# A helical minibinder against glutamyl-tRNA(Gln) amidotransferase subunit E

The surface covered by the binder ran from the extended N-terminus of the target sequence across its first helices to a later helix and the loop beyond it, mixing nonpolar side chains with charged ones. The target was glutamyl-tRNA(Gln) amidotransferase subunit E from Alphaproteobacteria, possibly a single domain of it, and the binder was a 69-residue minibinder with two helices. All structures and outcomes here came from a predictive model, and real binding may differ.

Target sequence: MRVPVSSEWVENMDTRTLVNQALKQAMKDKAAQRLTTLRLINAAIKDKEIAARGTDGETSIGDAEILAILGKMTKQRNESARAYEEGGRLDLAERELEEITIIEEFLPKQLDEEEIRAAVKAAVIETNAASIRDMGKVMGALKAKFTGQMDFGKVGPMVKDELCKDGGC

Starting binder: SEEEKKEKLDAIESAVNRTMIAALLIKRAIERDKSLSEEEKKALIKELGKVAQYILDQLKEEYDKIAAQ

Backbone model:
């Protein structure tokens, strides 16, 4: 039996390691649906790596790319679940939602709109942002803290609105 | 019996795997905690690593004792 020799493995954690360890345990547990979902995650990661090698040579993808893959997988399954619900196939919708639950184990908590608005306000205060000129500073702080937890394409307008409240446009 | 021994060894191996998964999920939760500074996150992750490693070392010791029987 192999165990790490020191605690450094915890400090060097990435999503690939978490997924690989979970896959290993799902095989031992014979948890069929969980195993199927983890294999799909692993396959999506490998597909992305193959595409990257064709562009940049032999390069493994980083943690941010893996989190983006997982986010896309949940979004696609949410759309399928909605379509199944509208089509009266609640059994299939439930199956999609169960897969989302498994995938979300590896994602950080997604912020809802109220949490995003609170985070934007806090980031404006934390960066001492006073005007639209500071938008880059605010977005940088949000990205450092919440990458993988919010859609920054949608958050940009919210930051602009917050900075404009006091006429900082 | 040899079957009982194998079951105990398999259970310890599963405990090791589950401990590692739990530690990594707790690390993820620490990294995303908006109430913590970067310095606090680093310190908590270091302490998490010490606790997790202590548990793994104890499980390894138990595994080796049973395997030697």
């Amino acid at each position: 039996m192999r165990v790490p020799v020191s605690s450094e493995w915890v400090e060097n954690m990435d999503t690939r390691t978490l997924v690989n360890q979970a896959l290993k345990q799902a095989m031992k547990d014979k948890a069929a649906q969980r195993l199927t979902t983890l294999r799909l995650i692993n396959a999506a990661i490998k597909d992305k790596e193959i595409a990257a090698r064709g562009t940049d040579g032999e390069t493994s993808i980083g943690d941010a790319e893996i989190l983006a893959i997982l986010g896309k997988m949940t979004k696609q399954r949410n759309e399928s679940a909605r379509a199944y619900e509208e089509g009266g196939r609640l059994d299939l919708a439930e199956r999609e939602l169960e897969e989302i639950t498994i995938i979300e184990e590896f994602l950080p908590k997604q912020l809802d709109e109220e949490e995003i608005r609170a985070a934007v306000k806090a980031a404006v205060i934390e960066t001492n942002a006073a005007s639209i000129r500071d938008m880059g500073k605010v977005m940088g702080a949000l990205k450092a803290k919440f990458t993988g937890q919010m859609d920054f394409g949608k958050v940009g307008p919210m930051v602009k609105d917050e900075l404009c409240k006091d006429g900082g446009c | 019996s040899e079957e009982e021994k194998k079951e105990k060894l398999d259970a310890i191996e599963s405990a090791v795997n589950r401990t590692m998964i739990a530690a990594l999920l707790i690390k993820r939760a620490i990294e995303r905690d908006k109430s913590l500074s970067e310095e606090e996150k680093k310190a908590l992750i270091k302490e998490l690593g010490k606790v997790a490693q202590y548990i793994l070392d104890q499980l390894k010791e138990e595994y080796d004792k049973i395997a030697a029987q």

Each mutant was made from the best design so far and compared with it. Mutations were always in the binder.

## Mutant 1

In the modelled complex, the mutant with Asp10→Leu, Leu25→Gln and Lys50→Glu bound more favorably than the starting design, which had no reliable placement on the target. In helix 1, Leu10 rested against target Lys28 and Asp29. Gln25 hydrogen-bonded to the backbone of target Glu104, Glu105 and Leu107, which a leucine side chain cannot do. Glu50, in helix 2, only grazed target Ser7. The hydrogen bonds plausibly helped, although no mutation was isolated. All three were carried forward.

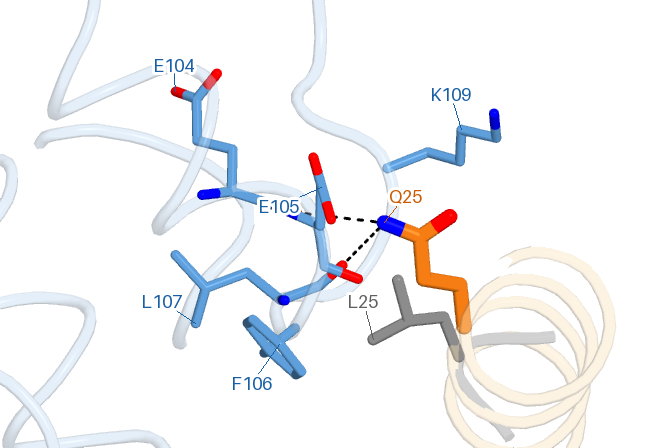
Leu25→Gln near target Glu104, Glu105 and Leu107, with the old binder laid onto the new pose (old side chain gray, new orange, target blue). Each close-up shows one of several predicted models, with close polar atoms joined by dashes; the text goes by what most predictions agree on, which may be fewer bonds.

## Mutant 2

For Val16→Glu, Met20→Phe and Gln53→Val, predicted binding deteriorated sharply. Val16 had touched target Met1, Met20 had lain against target Trp9 and Leu18, and Gln53 in helix 2 had hydrogen-bonded to target Trp9 and the Pro4 backbone. The mutant could not be placed reliably, perhaps because it put charge and bulk at nonpolar contacts while removing hydrogen bonds.

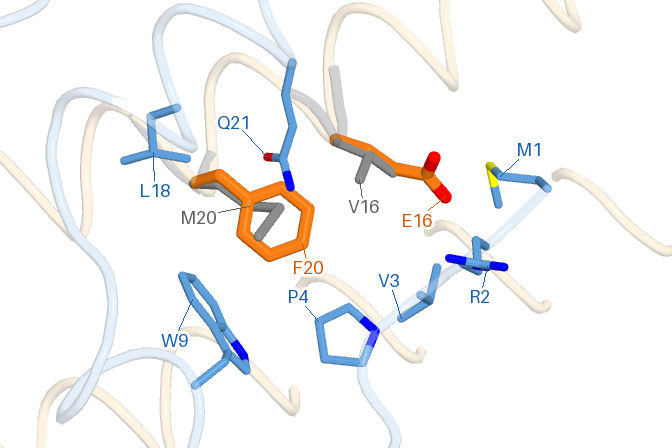
Met20→Phe and Val16→Glu laid onto the earlier pose, near target Met1, Trp9 and Leu18.

## Mutant 3

Leu10→Gln, Leu24→His and Leu56→Ala made the binder much less sticky in the prediction. Besides Leu10's contacts, this put at risk those of Leu24 with target Met13, Thr15 and Leu18, and of Leu56 with target Val3, Pro4 and Trp9. No clear pose emerged, and polar or smaller side chains probably covered this greasy surface poorly.

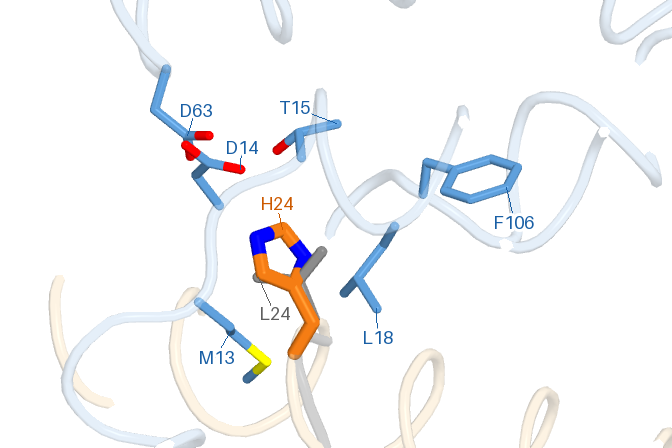
Leu24→His laid onto the earlier pose, near target Met13, Thr15 and Leu18.

## Mutant 4

Once Ile21→Arg, Ala23→Tyr and Ala52→Gly were introduced, the computed interaction weakened greatly, leaving the pose uncertain. Ile21 had sat against target Glu105 and Phe106, and both alanines against target Trp9. Arginine and tyrosine may have crowded these sites, while glycine tends to destabilize helices.

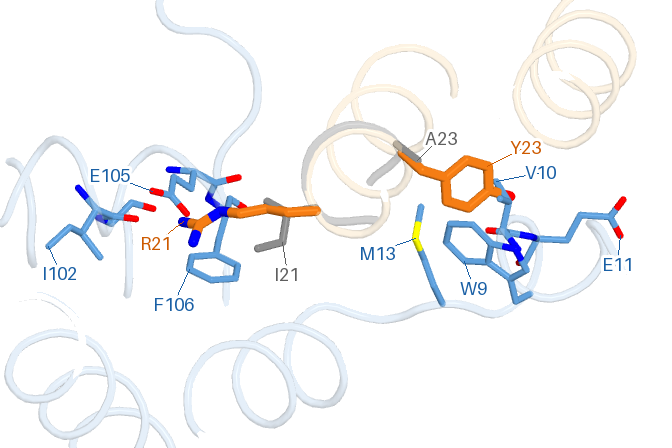
Ile21→Arg and Ala23→Tyr laid onto the earlier pose, near target Trp9, Glu105 and Phe106.

## Mutant 5

With Lys34→Phe, the binder was predicted to hold about as tightly. In the binder's loop, Lys34 had skimmed target Ala144 and Lys145, whereas Phe34 leaned on that lysine. Elsewhere, Arg18 lost its salt bridge to target Glu105, Leu24 its contact with target Thr15, and Gln25 its bond to the target's Glu104 backbone. Gains and losses may have cancelled, and the mutation was not kept.

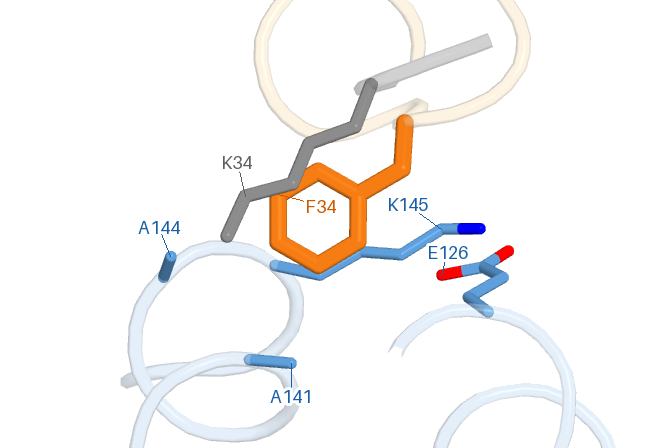
Lys34→Phe near target Ala144 and Lys145.

## Mutant 6

Ile12→Val, Glu13→Asp and Tyr63→Phe hurt predicted binding. All three original residues had contacted target Met1, and Glu13 had formed a salt bridge with target Lys28. The mutant had no dependable pose. Each mutation trimmed a side chain, so even these conservative changes may have left partners out of reach.

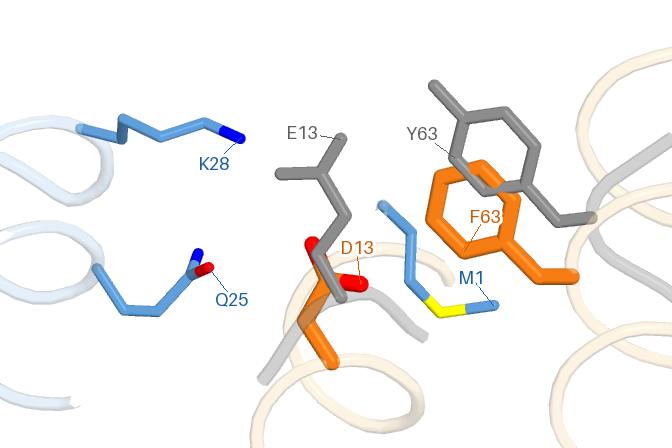
Glu13→Asp and Tyr63→Phe near target Met1 and Lys28.

## Mutant 7

In the modelled complex, the Asp33→Asn mutant bound about as favorably as the best design so far. Neither loop residue touched the target consistently. Binder Lys27 gained a contact with target Glu11 without evident benefit, and the mutation was set aside.

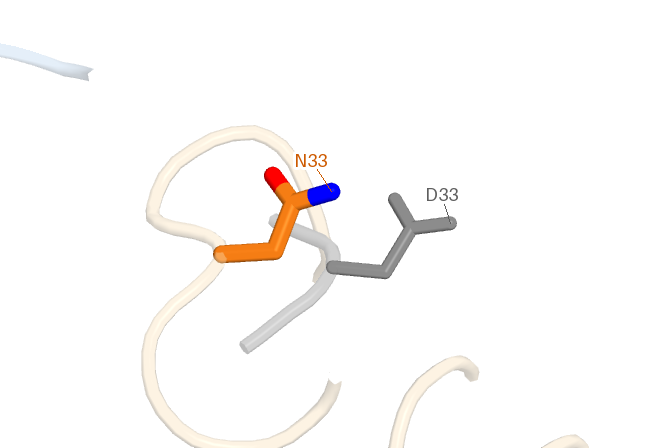
Asp33→Asn, with no target residue close enough to draw.

## Mutant 8

For Arg18→Gln, Ile21→Val and Lys60→Phe, expected binding fell steeply. Arg18 had paired with target Glu105, though close to the like charge of target Arg34, and Lys60 had lain along target Met1 and Val3. Valine may have covered target Phe106 less well than Ile21, but without a trustworthy pose the cause stayed open.

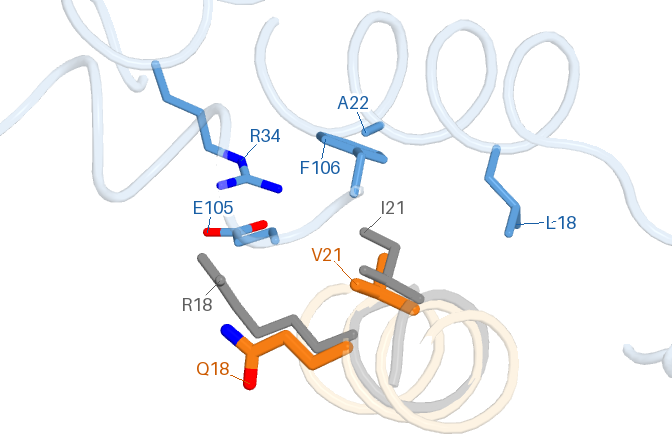
Ile21→Val and Arg18→Gln laid onto the earlier pose, near target Arg34, Glu105 and Phe106.

## Mutant 9

Leu10→Tyr, Arg18→Ile and Arg28→Trp left the modelled binder less sticky, with its position unresolved. Arg28, late in helix 1, had touched target Leu67 and Pro108, formed a salt bridge with target Asp63, and hydrogen-bonded to target Thr15 and the Phe106 backbone. Tryptophan may have been too bulky there, although either accompanying mutation could have been responsible.

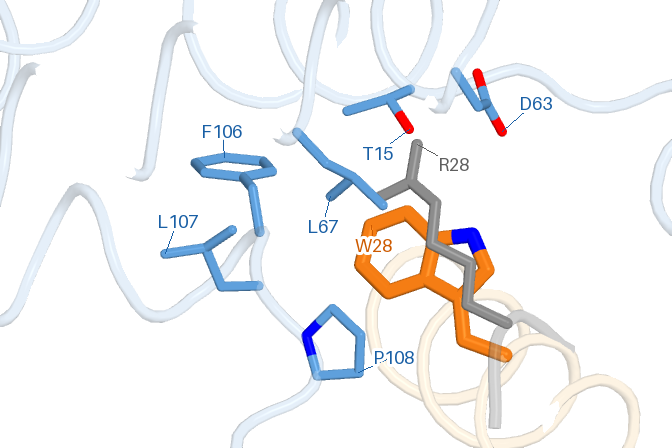
Arg28→Trp near target Asp63, Leu67, Phe106 and Pro108.

## Mutant 10

Once Ser14→Lys, Asn17→His and Gly49→His were introduced, the predicted interaction weakened severely. Asn17 had rested on target Ala22 and Gln25. Ser14 had brushed target Gln25 and Asp29, and Gly49 target Ser7 and Val10. No reliable pose remained, possibly because larger side chains held the surfaces apart.

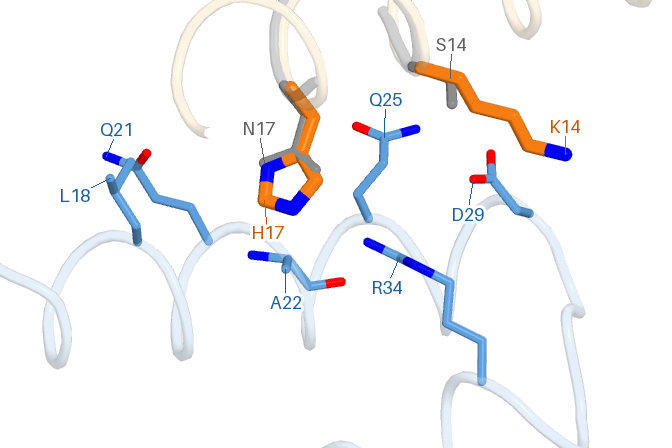
Asn17→His and Ser14→Lys laid onto the earlier pose, near target Ala22, Gln25 and Asp29.

## Mutant 11

With Leu10→Pro, Met20→Glu and Tyr63→Leu, the binder was expected to hold far less tightly, and its placement became doubtful. Proline probably disturbed helix 1, glutamate would bring charge to Met20's site on target Trp9 and Leu18, and leucine removed the ring that had met target Met1.

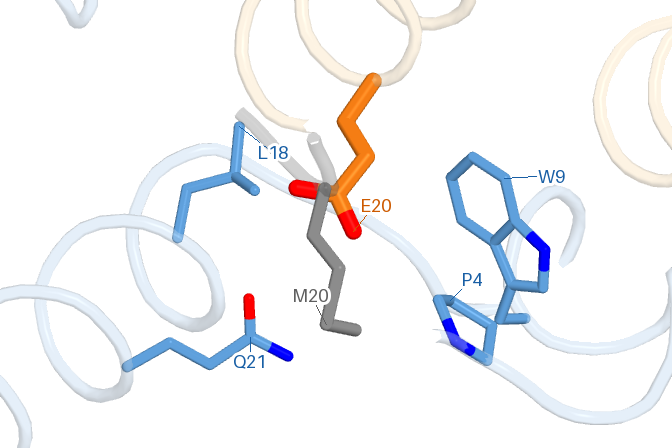
Met20→Glu near target Trp9 and Leu18.

## Mutant 12

Leu10→Glu, Val16→Glu and Met20→Lys badly hurt computed binding. Three nonpolar interface residues became charged, and no convincing complex formed. Target Met1, Trp9 and Leu18, the former partners of Val16 and Met20, presumably offered little compensation for stripping water from a charge of either sign.

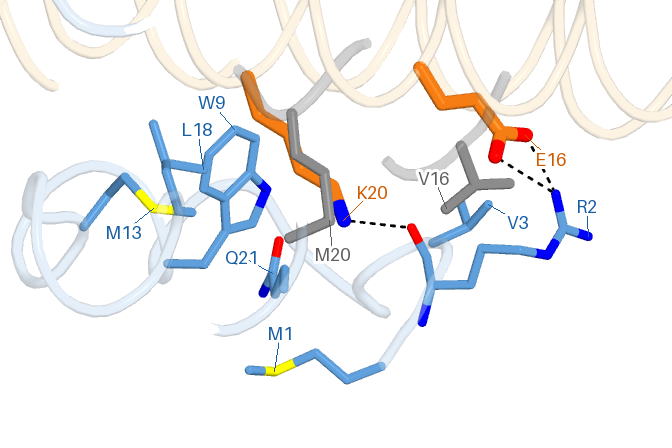
Met20→Lys and Val16→Glu near target Met1, Trp9 and Leu18.

## Mutant 13

In the model, the mutant with Ala43→Ile, Gln53→Glu and Asp57→Glu bound less favorably and had no clear pose. Ala43 had made no lasting contact, and Asp57 had only grazed target Val3 and Pro4. Position 53 was the likeliest cause, since glutamate lacks the amide that can donate a hydrogen bond to the target's Pro4 backbone.

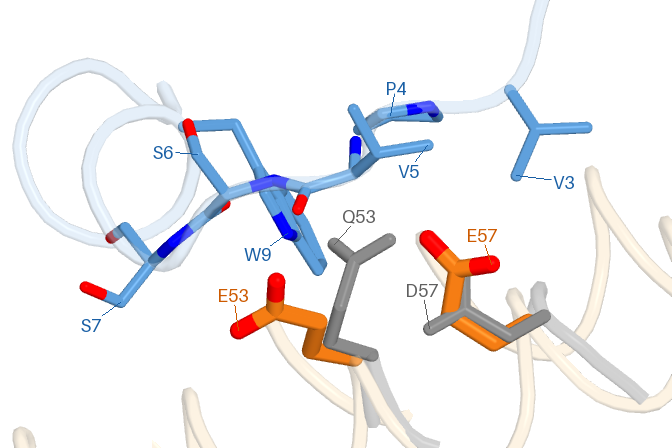
Gln53→Glu and Asp57→Glu near target Val3, Pro4 and Trp9.

## Mutant 14

For Arg18→Asp, Ile21→His and Lys34→Glu, predicted binding deteriorated greatly. The new contacts could not be established. Aspartate may have repelled target Glu105, Arg18's former partner, while histidine may have suited target Phe106 less than isoleucine had.

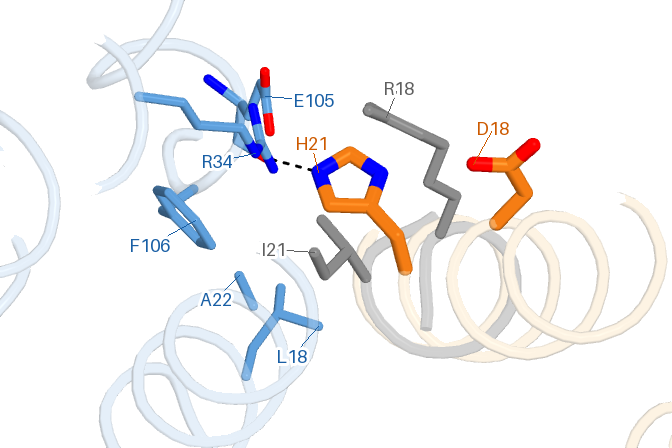
Ile21→His and Arg18→Asp near target Arg34, Glu105 and Phe106.

## Mutant 15

Leu10→Ser, Leu24→Phe and Gln53→Glu rendered the binder far less sticky in the model, with no settled pose. Phenylalanine kept position 24 nonpolar but may have fitted poorly beside target Met13 and Leu18. A smaller residue 10 and the lost amide at 53 could also have contributed.

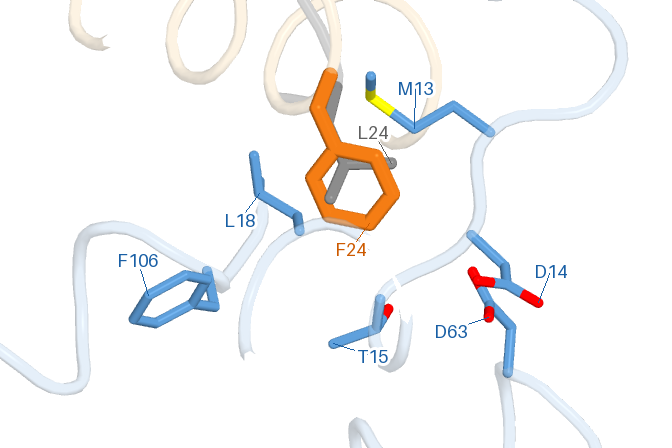
Leu24→Phe near target Met13, Leu18 and Phe106.

## Mutant 16

Once Arg28→Phe was introduced, the predicted interaction strengthened. Arginine's salt bridge and hydrogen bonds gave way to a ring nestled against target Leu67, Phe106, Leu107 and Pro108. Binder Leu24 exchanged target Thr15 for Phe106, and binder Arg18 lost both its salt bridge to target Glu105 and its proximity to target Arg34.

Burying this nonpolar patch apparently outweighed the polar bonds, which must compete with water. The earlier tryptophan was larger and had come with other mutations, so it had not ruled out an aromatic ring here. Phe28 was carried forward.

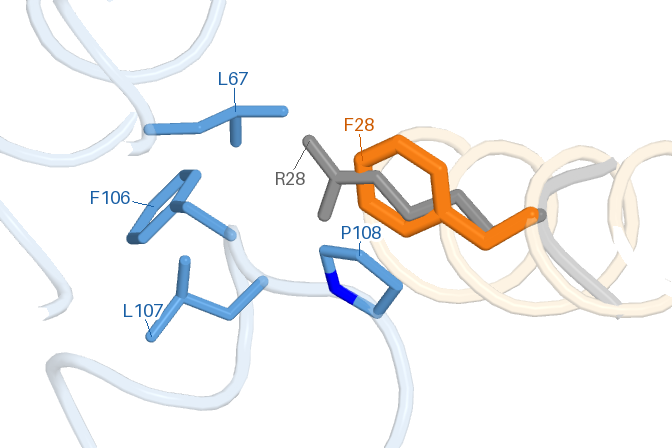
Arg28→Phe near target Leu67, Phe106, Leu107 and Pro108, with the old binder laid onto the new pose.

## Mutant 17

With Ser14→Asn, Met20→Leu and Gln25→Leu, the binder was predicted to hold much less tightly and could not be positioned reliably. Leucine could not reproduce Gln25's hydrogen bonds to the target backbone. At position 20, its branched shape may also have fitted target Trp9 and Leu18 less well than flexible methionine.

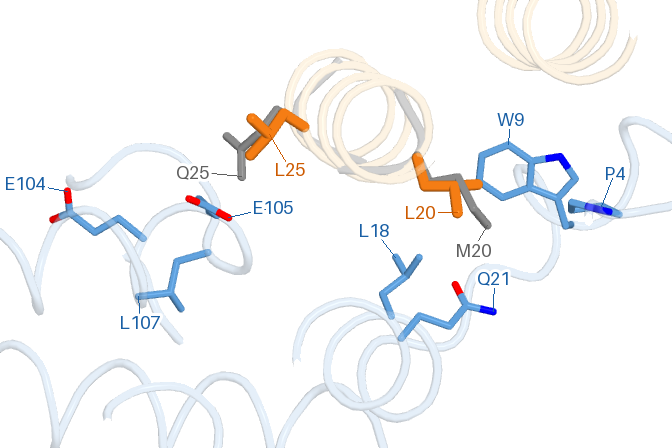
Gln25→Leu and Met20→Leu laid onto the earlier pose, near target Trp9, Leu18, Glu105 and Leu107.

## Mutant 18

Asp33→Asn, Glu47→Lys and Glu61→Ala greatly helped predicted binding. None of these positions, in the loop and helix 2, touched the target consistently before or after, so contacts did not explain the gain. Together the mutations shifted the binder's charge in the positive direction, perhaps improving long-range electrostatics or its own fold. Asp33→Asn alone had been neutral in an earlier design, pointing to the other two or to the combination. All three were kept.

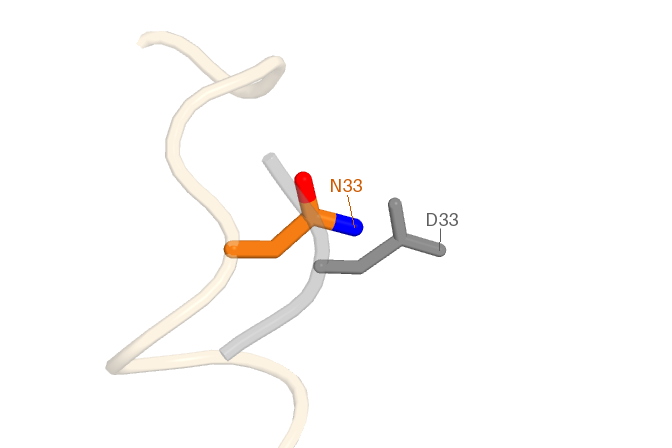
Asp33→Asn, with no target residue near enough to show.

## What the target wants from a binder

Mutant 18 was the best design overall, with far better predicted binding than the start and a confidently modelled interface. It carried Asp10→Leu, Leu25→Gln, Arg28→Phe, Asp33→Asn, Glu47→Lys, Lys50→Glu and Glu61→Ala.

Final binder: SEEEKKEKLLAIESAVNRTMIAALQIKFAIERNKSLSEEEKKALIKKLGEVAQYILDQLKAEYDKIAAQ

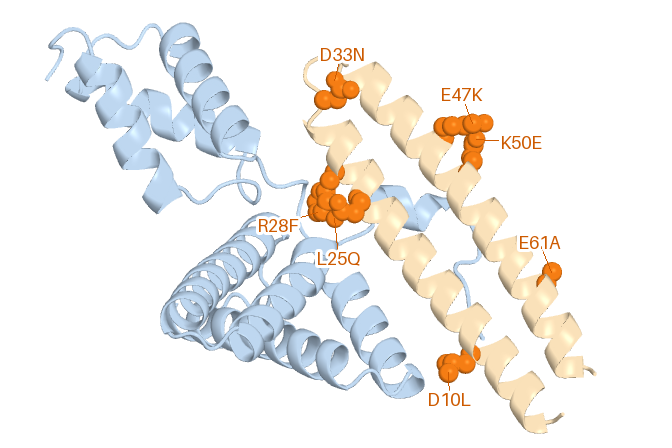
The final complex, with the target pale blue, the binder pale orange and side chains differing from the start as orange spheres.

The predictions favored a nonpolar binder face: Val16 on target Met1 and Val3, Met20, Ala52 and Leu56 around target Trp9, and Ile21, Leu24 and Phe28 around target Phe106. Phenylalanine at 28 was the only gain traced to a single mutation. Around this core, they favored glutamines at 25 and 53 for bonding to the target backbone, with Leu10 and the salt-bridging Glu13 against target Lys28.

They disfavored charge at binder positions 16, 20 and 21, bulkier residues at 14, 17, 23, 24 and 49, trimmed side chains around target Met1, loss of either glutamine, and new proline or glycine within the helices. Because those mutations came in groups, each warning remained an inference.